# Fitting a Helical Minibinder to Ribonuclease P

A protein surface that mixes charged and nonpolar groups poses two problems at once. A binder must cover the hydrocarbon, yet leave the neighboring charges either hydrated or suitably paired. The site considered here, on ribonuclease P from Clostridium, is such a surface, with aspartates lying beside leucines and methionines. All structures and binding outcomes below are computed predictions, and none comes from an experiment.

Target sequence: MRTIYKNPKELGACLRDIVDLYRDDLMTYEKLSDKVIKIVDSNVERFFKNGDVEIKIANILEEDRIAIIKDILDKNN

Starting binder, 78 residues: SQREEEYRGLIQQLFNMLDIPEEIAEDARAKLAANAGDPGSAAYQRLERIMNRLMGIARRTFGLDRRLIAELEAYLRQ

The predicted pose of the binder on its target:
Amino acid sequence: MRTIYKNPKELGACLRDIVDLYRDDLMTYEKLSDKVIKIVDSNVERFFKNGDVEIKIANILEEDRIAIIKDILDKNN
Amino acid sequence: SQREEEYRGLIQQLFNMLDIPEEIAEDARAKLAANAGDPGSAAYQRLERIMNRLMGIARRTFGLDRRLIAELEAYLRQ
Repeated sequence: MRTIYKNPKELGACLRDIVDLYRDDLMTYEKLSDKVIKIVDSNVERFFKNGDVEIKIANILEEDRIAIIKDILDKNN
Repeated sequence: SQREEEYRGLIQQLFNMLDIPEEIAEDARAKLAANAGDPGSAAYQRLERIMNRLMGIARRTFGLDRRLIAELEAYLRQ
């Protein structure tokens, strides 16, 4: 599984697709959490800007997906 | 057909890479087949979105052959 995405739009699209599999009941929360943590931890400086999600990534994910991702990251830390 | 069996095997590999339970994967494939004749339905549109997400992950996250993915996508969409 590729975890490093140097293009912010590719990083956003990857996380969007994975979260959407969970939202469509193709993935359990535990499996979603594992994949999100691995991908975000490998791209932390591209994912976060000034303490929030980078604007290009945020536009792709939209509020609902961001809330899911942030909840995963908060519970794991 | 043999081509159908090949595509079924590739879908199974993708689901295994994503850790999608086989029972959930089988249900999704069955729903795609059952709704293929009604592209205007909400059920078909949801399954279409799922397919687009899976093809994106196959290409970006798992680096599967783009030509093979395009053929699989075309086969699944008819």

In the starting model, binder helix 3 presents Arg49, Arg53 and Arg60 to an acidic row on the target, formed by Asp17, Asp20 and Asp24. Binder Ile50, Leu54 and Ile57 meet the adjoining nonpolar strip of target Ile18, Leu21 and Leu26. Each trial is compared with the parent, the best design up to that point, and replacements are carried forward only where stated.

## The rim and the outlying helices

Trial 1 makes p.Glu26Asp, and the variant is predicted to associate with the target about as readily as the parent. This helix 2 side chain shortens but keeps its charge, and neither version holds a steady target contact. Binder Asp19 gains a salt bridge to target Lys31 without evident benefit, and the parent stands.

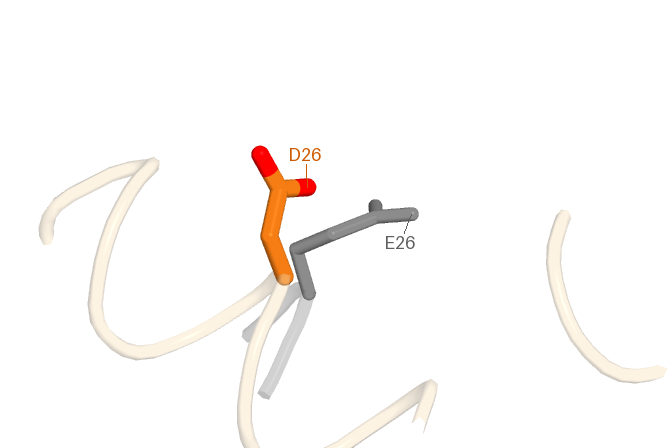
The p.Glu26Asp site, with the old side chain gray and the new one orange; target residues, blue in these close-ups, are too distant to appear here. Dashes in these pictures mark polar contacts in a single prediction; the description keeps to bonds found in a majority of the models.

Introduced in trial 2, p.Lys31Ala is a setback for predicted binding. The binder's Lys31, on helix 2, has no lasting contact with the target, yet the alanine variant cannot be placed with confidence. The contacts do not explain this loss.

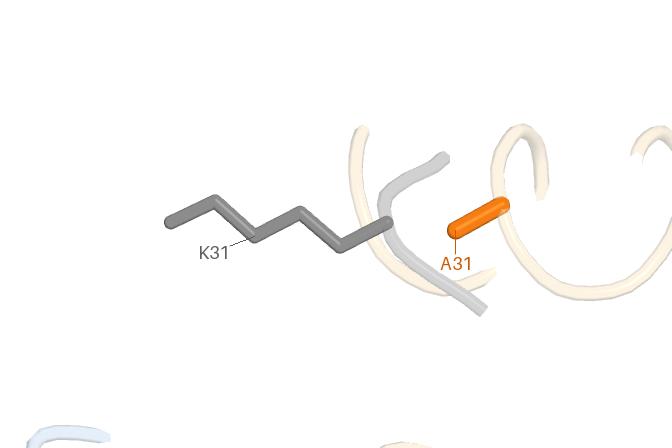
The p.Lys31Ala site, with no target residue near enough to draw.

In trial 3, p.Ile24Val + p.Arg66Asp yields a binder modelled as tighter than the parent. Valine, one carbon smaller than isoleucine, preserves the contact between helix 2 and target Leu26. The charge reversal on helix 4 involves no steady target contact before or after. Neither replacement can be credited alone, and both pass into the new parent.

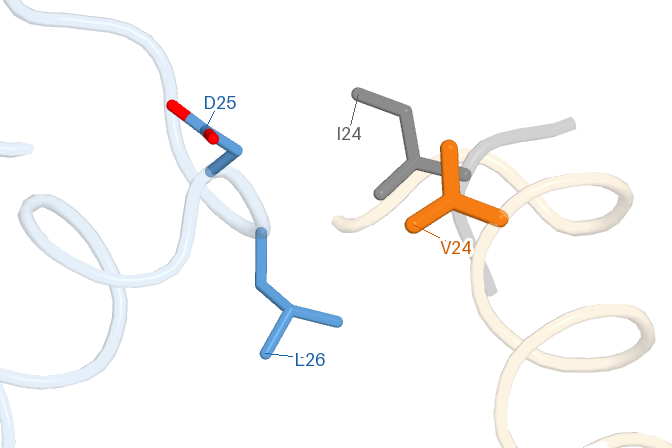
The p.Ile24Val replacement beside target Asp25 and Leu26.

Following p.Pro21Tyr + p.Gly56Asn in trial 4, the target is expected to be bound less well than by the parent. Binder Pro21, in a loop, only grazes target Leu26, and Gly56 on helix 3 just reaches target Asp17. The variant has no reliable docked arrangement. Larger residues may crowd these margins, or the loop may need proline's rigidity, but the effects cannot be separated.

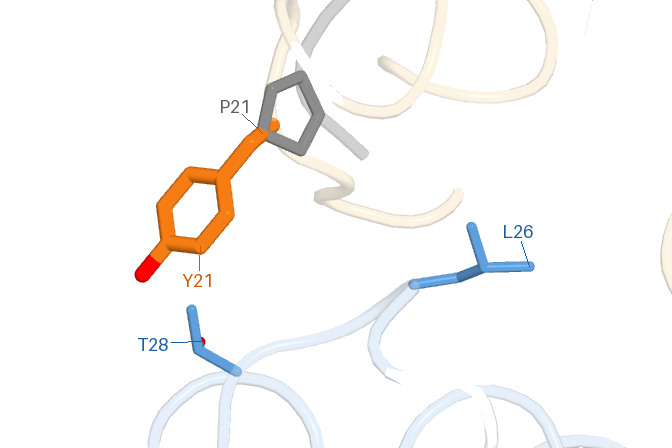
The p.Pro21Tyr replacement near target Leu26 and Thr28.

The p.Leu68Glu variant of trial 5 is predicted to associate far more readily than the parent, and succeeds it. Neither residue at this helix 4 position steadily touches the target. Elsewhere, binder Met17 and Leu18 gain packing against target Met1, and Leu18 also reaches target Met27. Binder Arg46 loses a salt bridge to target Asp24, while binder Ile57 leaves target Ile18 and Leu21. The benefit appears indirect: glutamate's preference for water may alter how the helices settle.

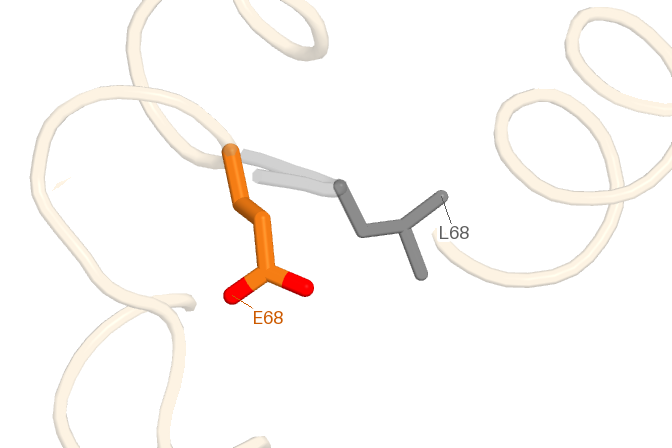
The p.Leu68Glu site, with no target residue within drawing distance.

## The central face of helix 3

Introduced in trial 6, p.Ile57Leu improves computed binding and is carried forward. The parent's isoleucine rests against target Asp17, and leucine keeps that contact while also reaching target Ile18. Target Leu26 meanwhile exchanges binder Ile50 for Leu54 as a partner. Since leucine and isoleucine are isomers, shape is the likely cause: moving the branch away from the backbone suits a helix and repositions the terminal methyl groups.

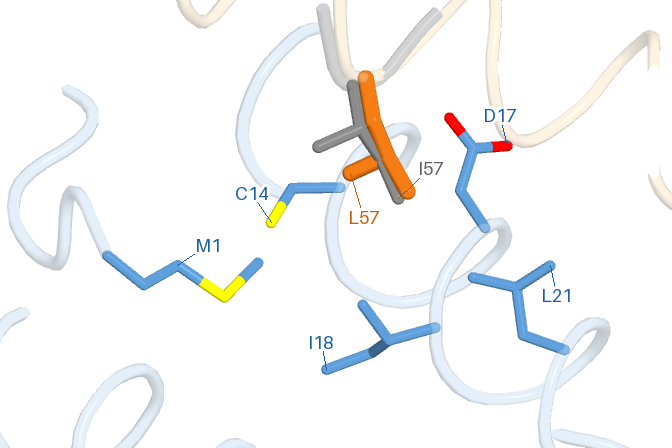
The p.Ile57Leu replacement among target Met1, Cys14, Asp17, Ile18 and Leu21.

Applied in trial 7, p.Arg53Ile yields a binder predicted to be looser. Binder Arg53 forms salt bridges with target Asp17 and Asp20 and lies against Leu21, although it also approaches the target's positive Arg16 and Arg65. Isoleucine still touches both aspartates and the leucine, but binder Leu54 and Leu57 lose contacts along the nonpolar strip. A bulky, branched hydrocarbon may sit poorly against the carboxylates and disturb its neighbors.

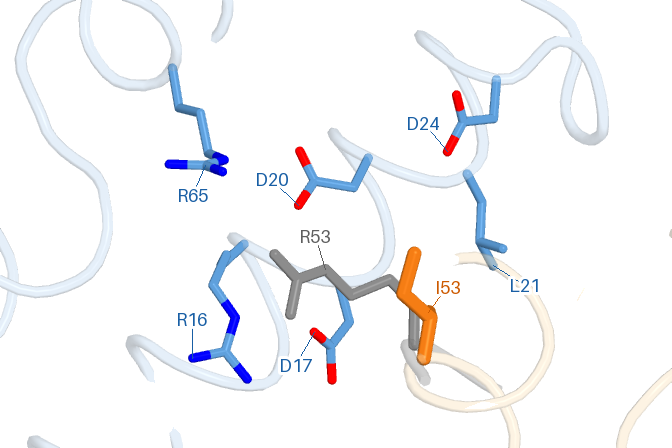
The p.Arg53Ile replacement facing target Arg16, Asp17, Asp20, Leu21, Asp24 and Arg65.

Following p.Leu57Phe in trial 8, the target is expected to be held less well. The ring touches target Met1 in place of Asp17 and Ile18, and binder Leu18 loses its own contact with that methionine. New contacts elsewhere, including some to target Lys35, do not compensate. Phenylalanine is probably too large for the space that leucine fills.

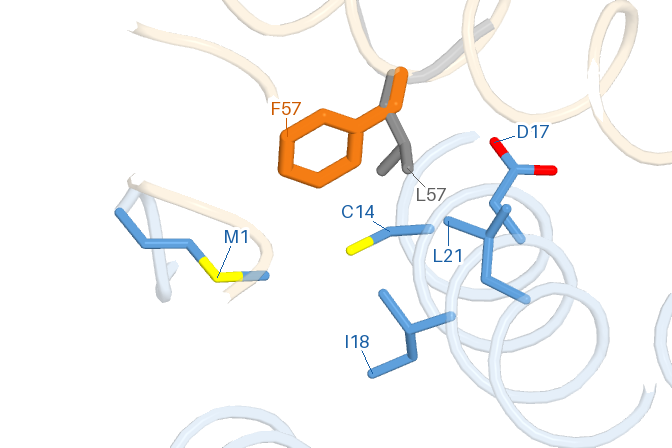
The p.Leu57Phe replacement among target Met1, Cys14, Asp17, Ile18 and Leu21.

Trial 9 combines p.Ser41Gly + p.Ile50Leu, and the variant is predicted to associate far less readily. Binder Ser41 lies in a loop without a steady target partner, whereas Ile50 leans on target Asp24. No dependable complex emerges for the variant, so added loop flexibility and altered helix packing both remain possible causes.

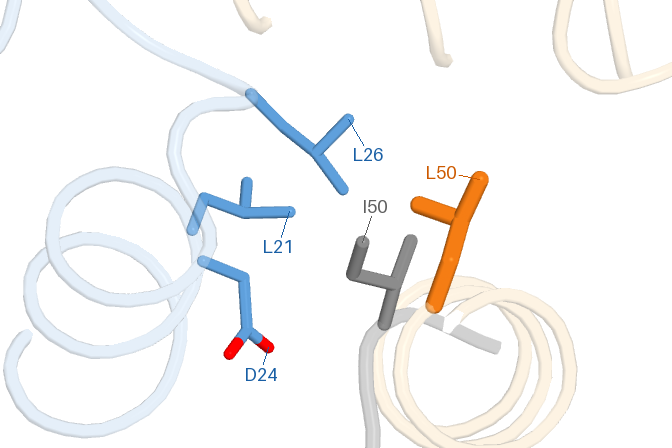
The p.Ile50Leu replacement beside target Leu21, Asp24 and Leu26.

## Helix 1 and its adjoining loop

Introduced in trial 10, p.Leu18Phe is a large setback for modelled binding. Binder Leu18 contacts target Met1 and Met27. Phenylalanine keeps the first but trades the second for target Ile18 and Leu21, which lose their respective contacts with binder Leu57 and Leu54. The ring seems to compete for surface that helix 3 already covers.

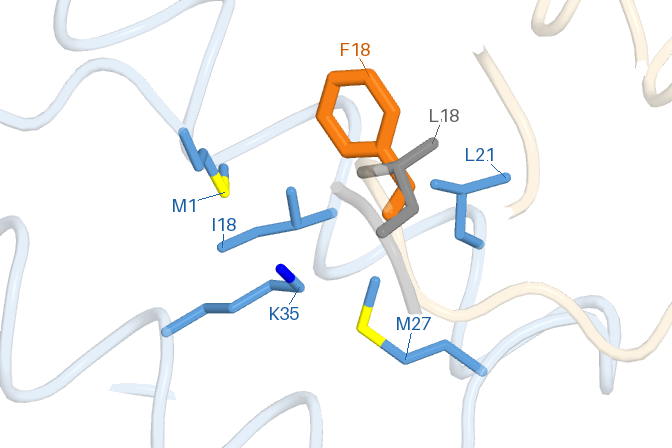
The p.Leu18Phe replacement among target Met1, Ile18, Leu21, Met27 and Lys35.

In trial 11, p.Ile20Leu yields a binder computed to be looser than the parent. Both isomers pack from the loop against target Leu26, and the variant even adds backbone hydrogen bonds from binder Leu18 and Asp19 to target Lys35 and Lys31, respectively. These contacts leave the decline unexplained.

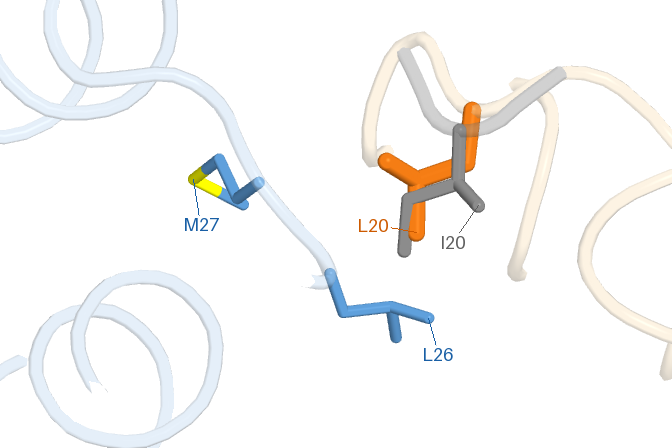
The p.Ile20Leu replacement next to target Leu26 and Met27.

## Along the acidic row

Following p.Leu18Phe + p.Arg53Lys in trial 12, the target is expected to be bound far less well. The pair alters both the binder's contact with the target methionines and its pairing with target Asp17 and Asp20, and the resulting placement is too uncertain to interpret. Because p.Leu18Phe is already harmful alone, this trial says little about lysine.

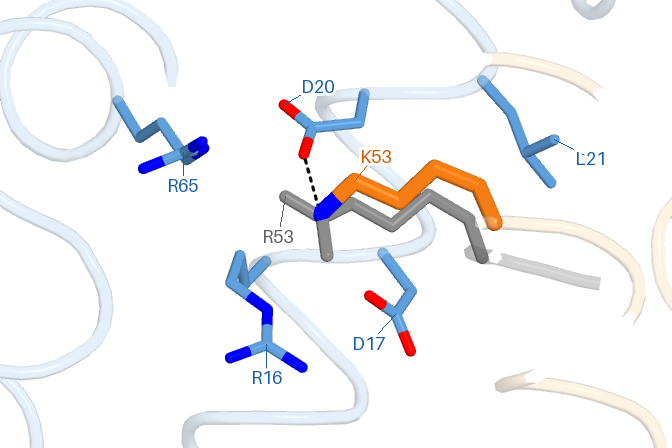
The p.Arg53Lys replacement of the double variant, near target Arg16, Asp17, Asp20, Leu21 and Arg65.

Trial 13 isolates p.Arg53Lys, which is predicted to make the binder associate far less readily. Lysine retains the salt bridge to target Asp20 but loses the one to Asp17, along with packing against target Leu21. Binder Arg49 also gives up its bridge to target Asp24, which pairs with binder Arg46 instead. Conserving charge is evidently insufficient, perhaps because lysine's compact ammonium group fits differently from arginine's broad guanidinium.

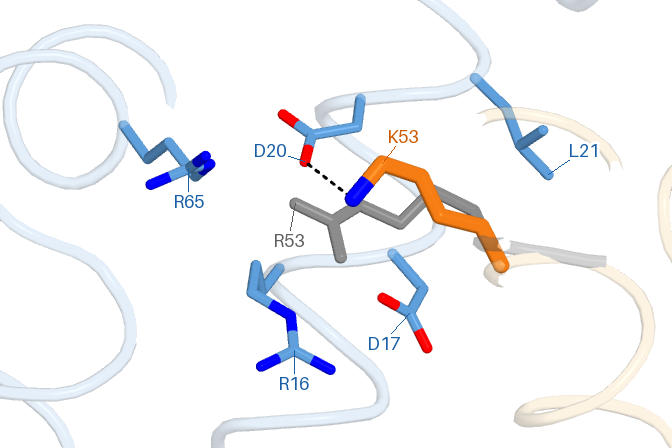
The p.Arg53Lys replacement alone, near target Arg16, Asp17, Asp20, Leu21 and Arg65.

Introduced in trial 14, p.Arg49Ile is a severe setback for predicted binding. The parent's Arg49 forms a salt bridge with target Asp24, and the variant finds no convincing position on the target. Beyond removing the charge, isoleucine branches close to the backbone, which may be awkward in a helix beside a carboxylate.

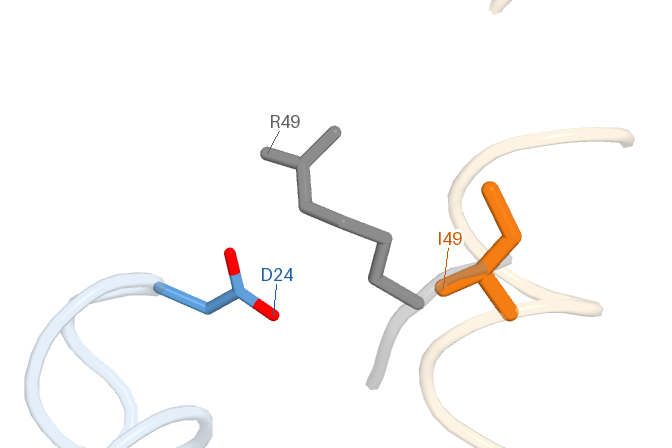
The p.Arg49Ile replacement opposite target Asp24.

Applied in trial 15, p.Ala28Leu + p.Arg49Glu yields a binder modelled as far looser. Binder position 28, on helix 2, only brushes target Leu26 with either side chain. Glu49 has no steady partner, plausibly because target Asp24 repels it. The binder shifts, its Leu18 leaving the target methionines and its Ile20 leaving target Leu26, although new salt bridges form elsewhere. Either replacement could contribute.

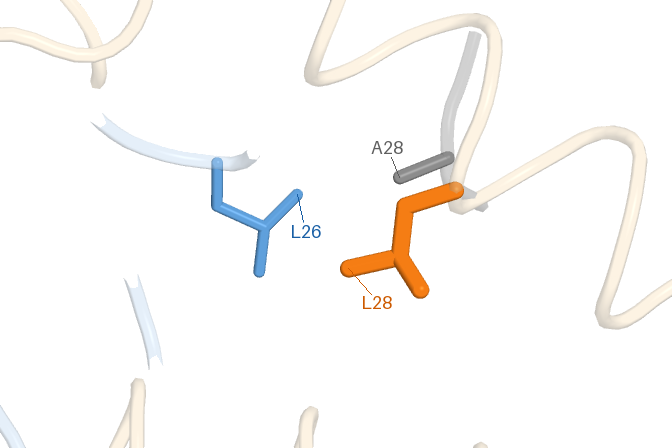
The p.Ala28Leu replacement near target Leu26.

Following p.Arg60Trp in trial 16, the target is expected to be bound much more weakly. Binder Arg60 lies against target Glu10 and Ala13 and pairs with Asp17. Tryptophan keeps the glutamate contact and makes a backbone hydrogen bond to target Arg2, but loses the alanine contact and the salt bridge. A rigid, neutral ring appears ill suited to this acidic spot.

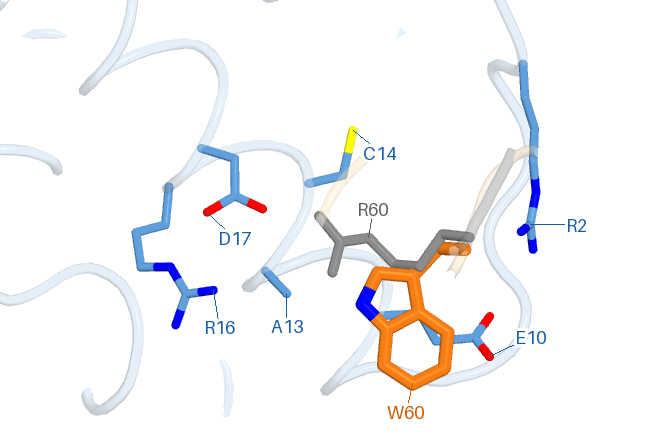
The p.Arg60Trp replacement among target Arg2, Glu10, Ala13, Cys14, Arg16 and Asp17.

Trial 17 makes p.Arg49Gly + p.Arg53Ala, and the variant is predicted to associate about as readily as the parent, which is retained. Binder Gly49 scarcely reaches target Asp24, while Ala53 touches target Asp17 and Leu21. Both arginines' salt bridges vanish, so they cannot be indispensable. Relief of repulsion from target Arg16 and Arg65 may offset the loss, as may new contacts from binder Leu18 to target Leu21 and Lys35, and from binder Ile50 to target Leu26. The earlier losses at these positions may therefore depend partly on the incoming side chains.

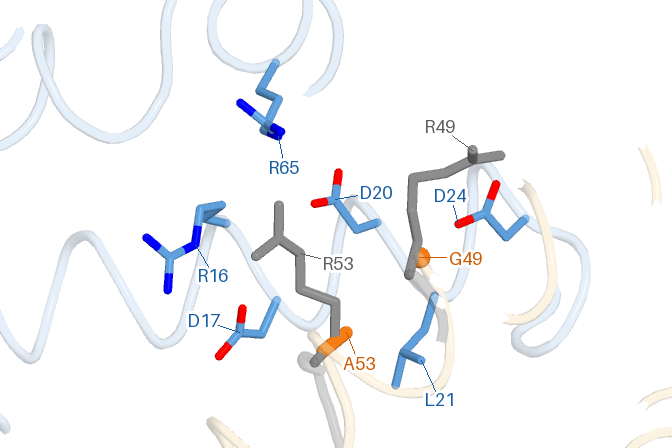
The p.Arg49Gly + p.Arg53Ala replacements facing target Arg16, Asp17, Asp20, Leu21, Asp24 and Arg65.

## The interface as a whole

The best design carries p.Ile24Val + p.Ile57Leu + p.Arg66Asp + p.Leu68Glu. It is predicted to bind far better than the starting design, and its interface is modelled with confidence.

Final binder sequence: SQREEEYRGLIQQLFNMLDIPEEVAEDARAKLAANAGDPGSAAYQRLERIMNRLMGLARRTFGLDDREIAELEAYLRQ

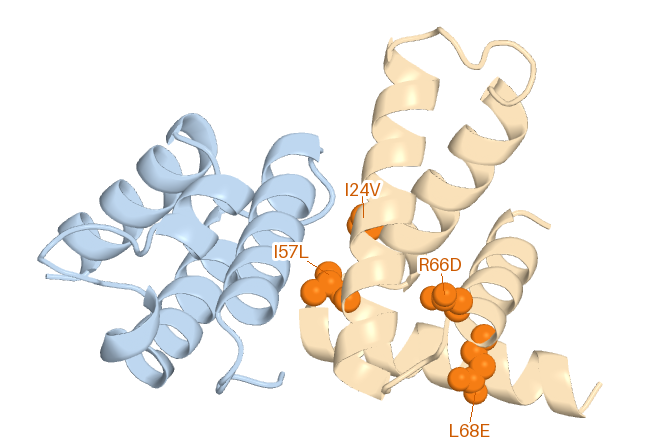
The final complex, with the target pale blue, the binder pale orange and the side chains that differ from the start shown as orange spheres.

Against the target's nonpolar surface, the predictions favor medium-sized aliphatic side chains: binder Leu18 on target Met1 and Met27, binder Leu54 on target Leu21 and Leu26, and binder Leu57 on target Ile18. Phenylalanine is disfavored at binder positions 18 and 57. Branching matters locally, with leucine preferred at 57 and isoleucine at 20.

Around this packing, the favored design pairs binder Asp19 with target Lys35 and sets binder Arg46, Arg49, Arg53 and Arg60 along the acidic row. Small residues at 49 and 53 are tolerated together, but the predictions argue against isoleucine at either, lysine at 53 and tryptophan at 60. Away from the contact surface, they favor keeping binder Lys31 and placing glutamate rather than leucine at 68, so even positions that make no steady contact with this target deserve attention.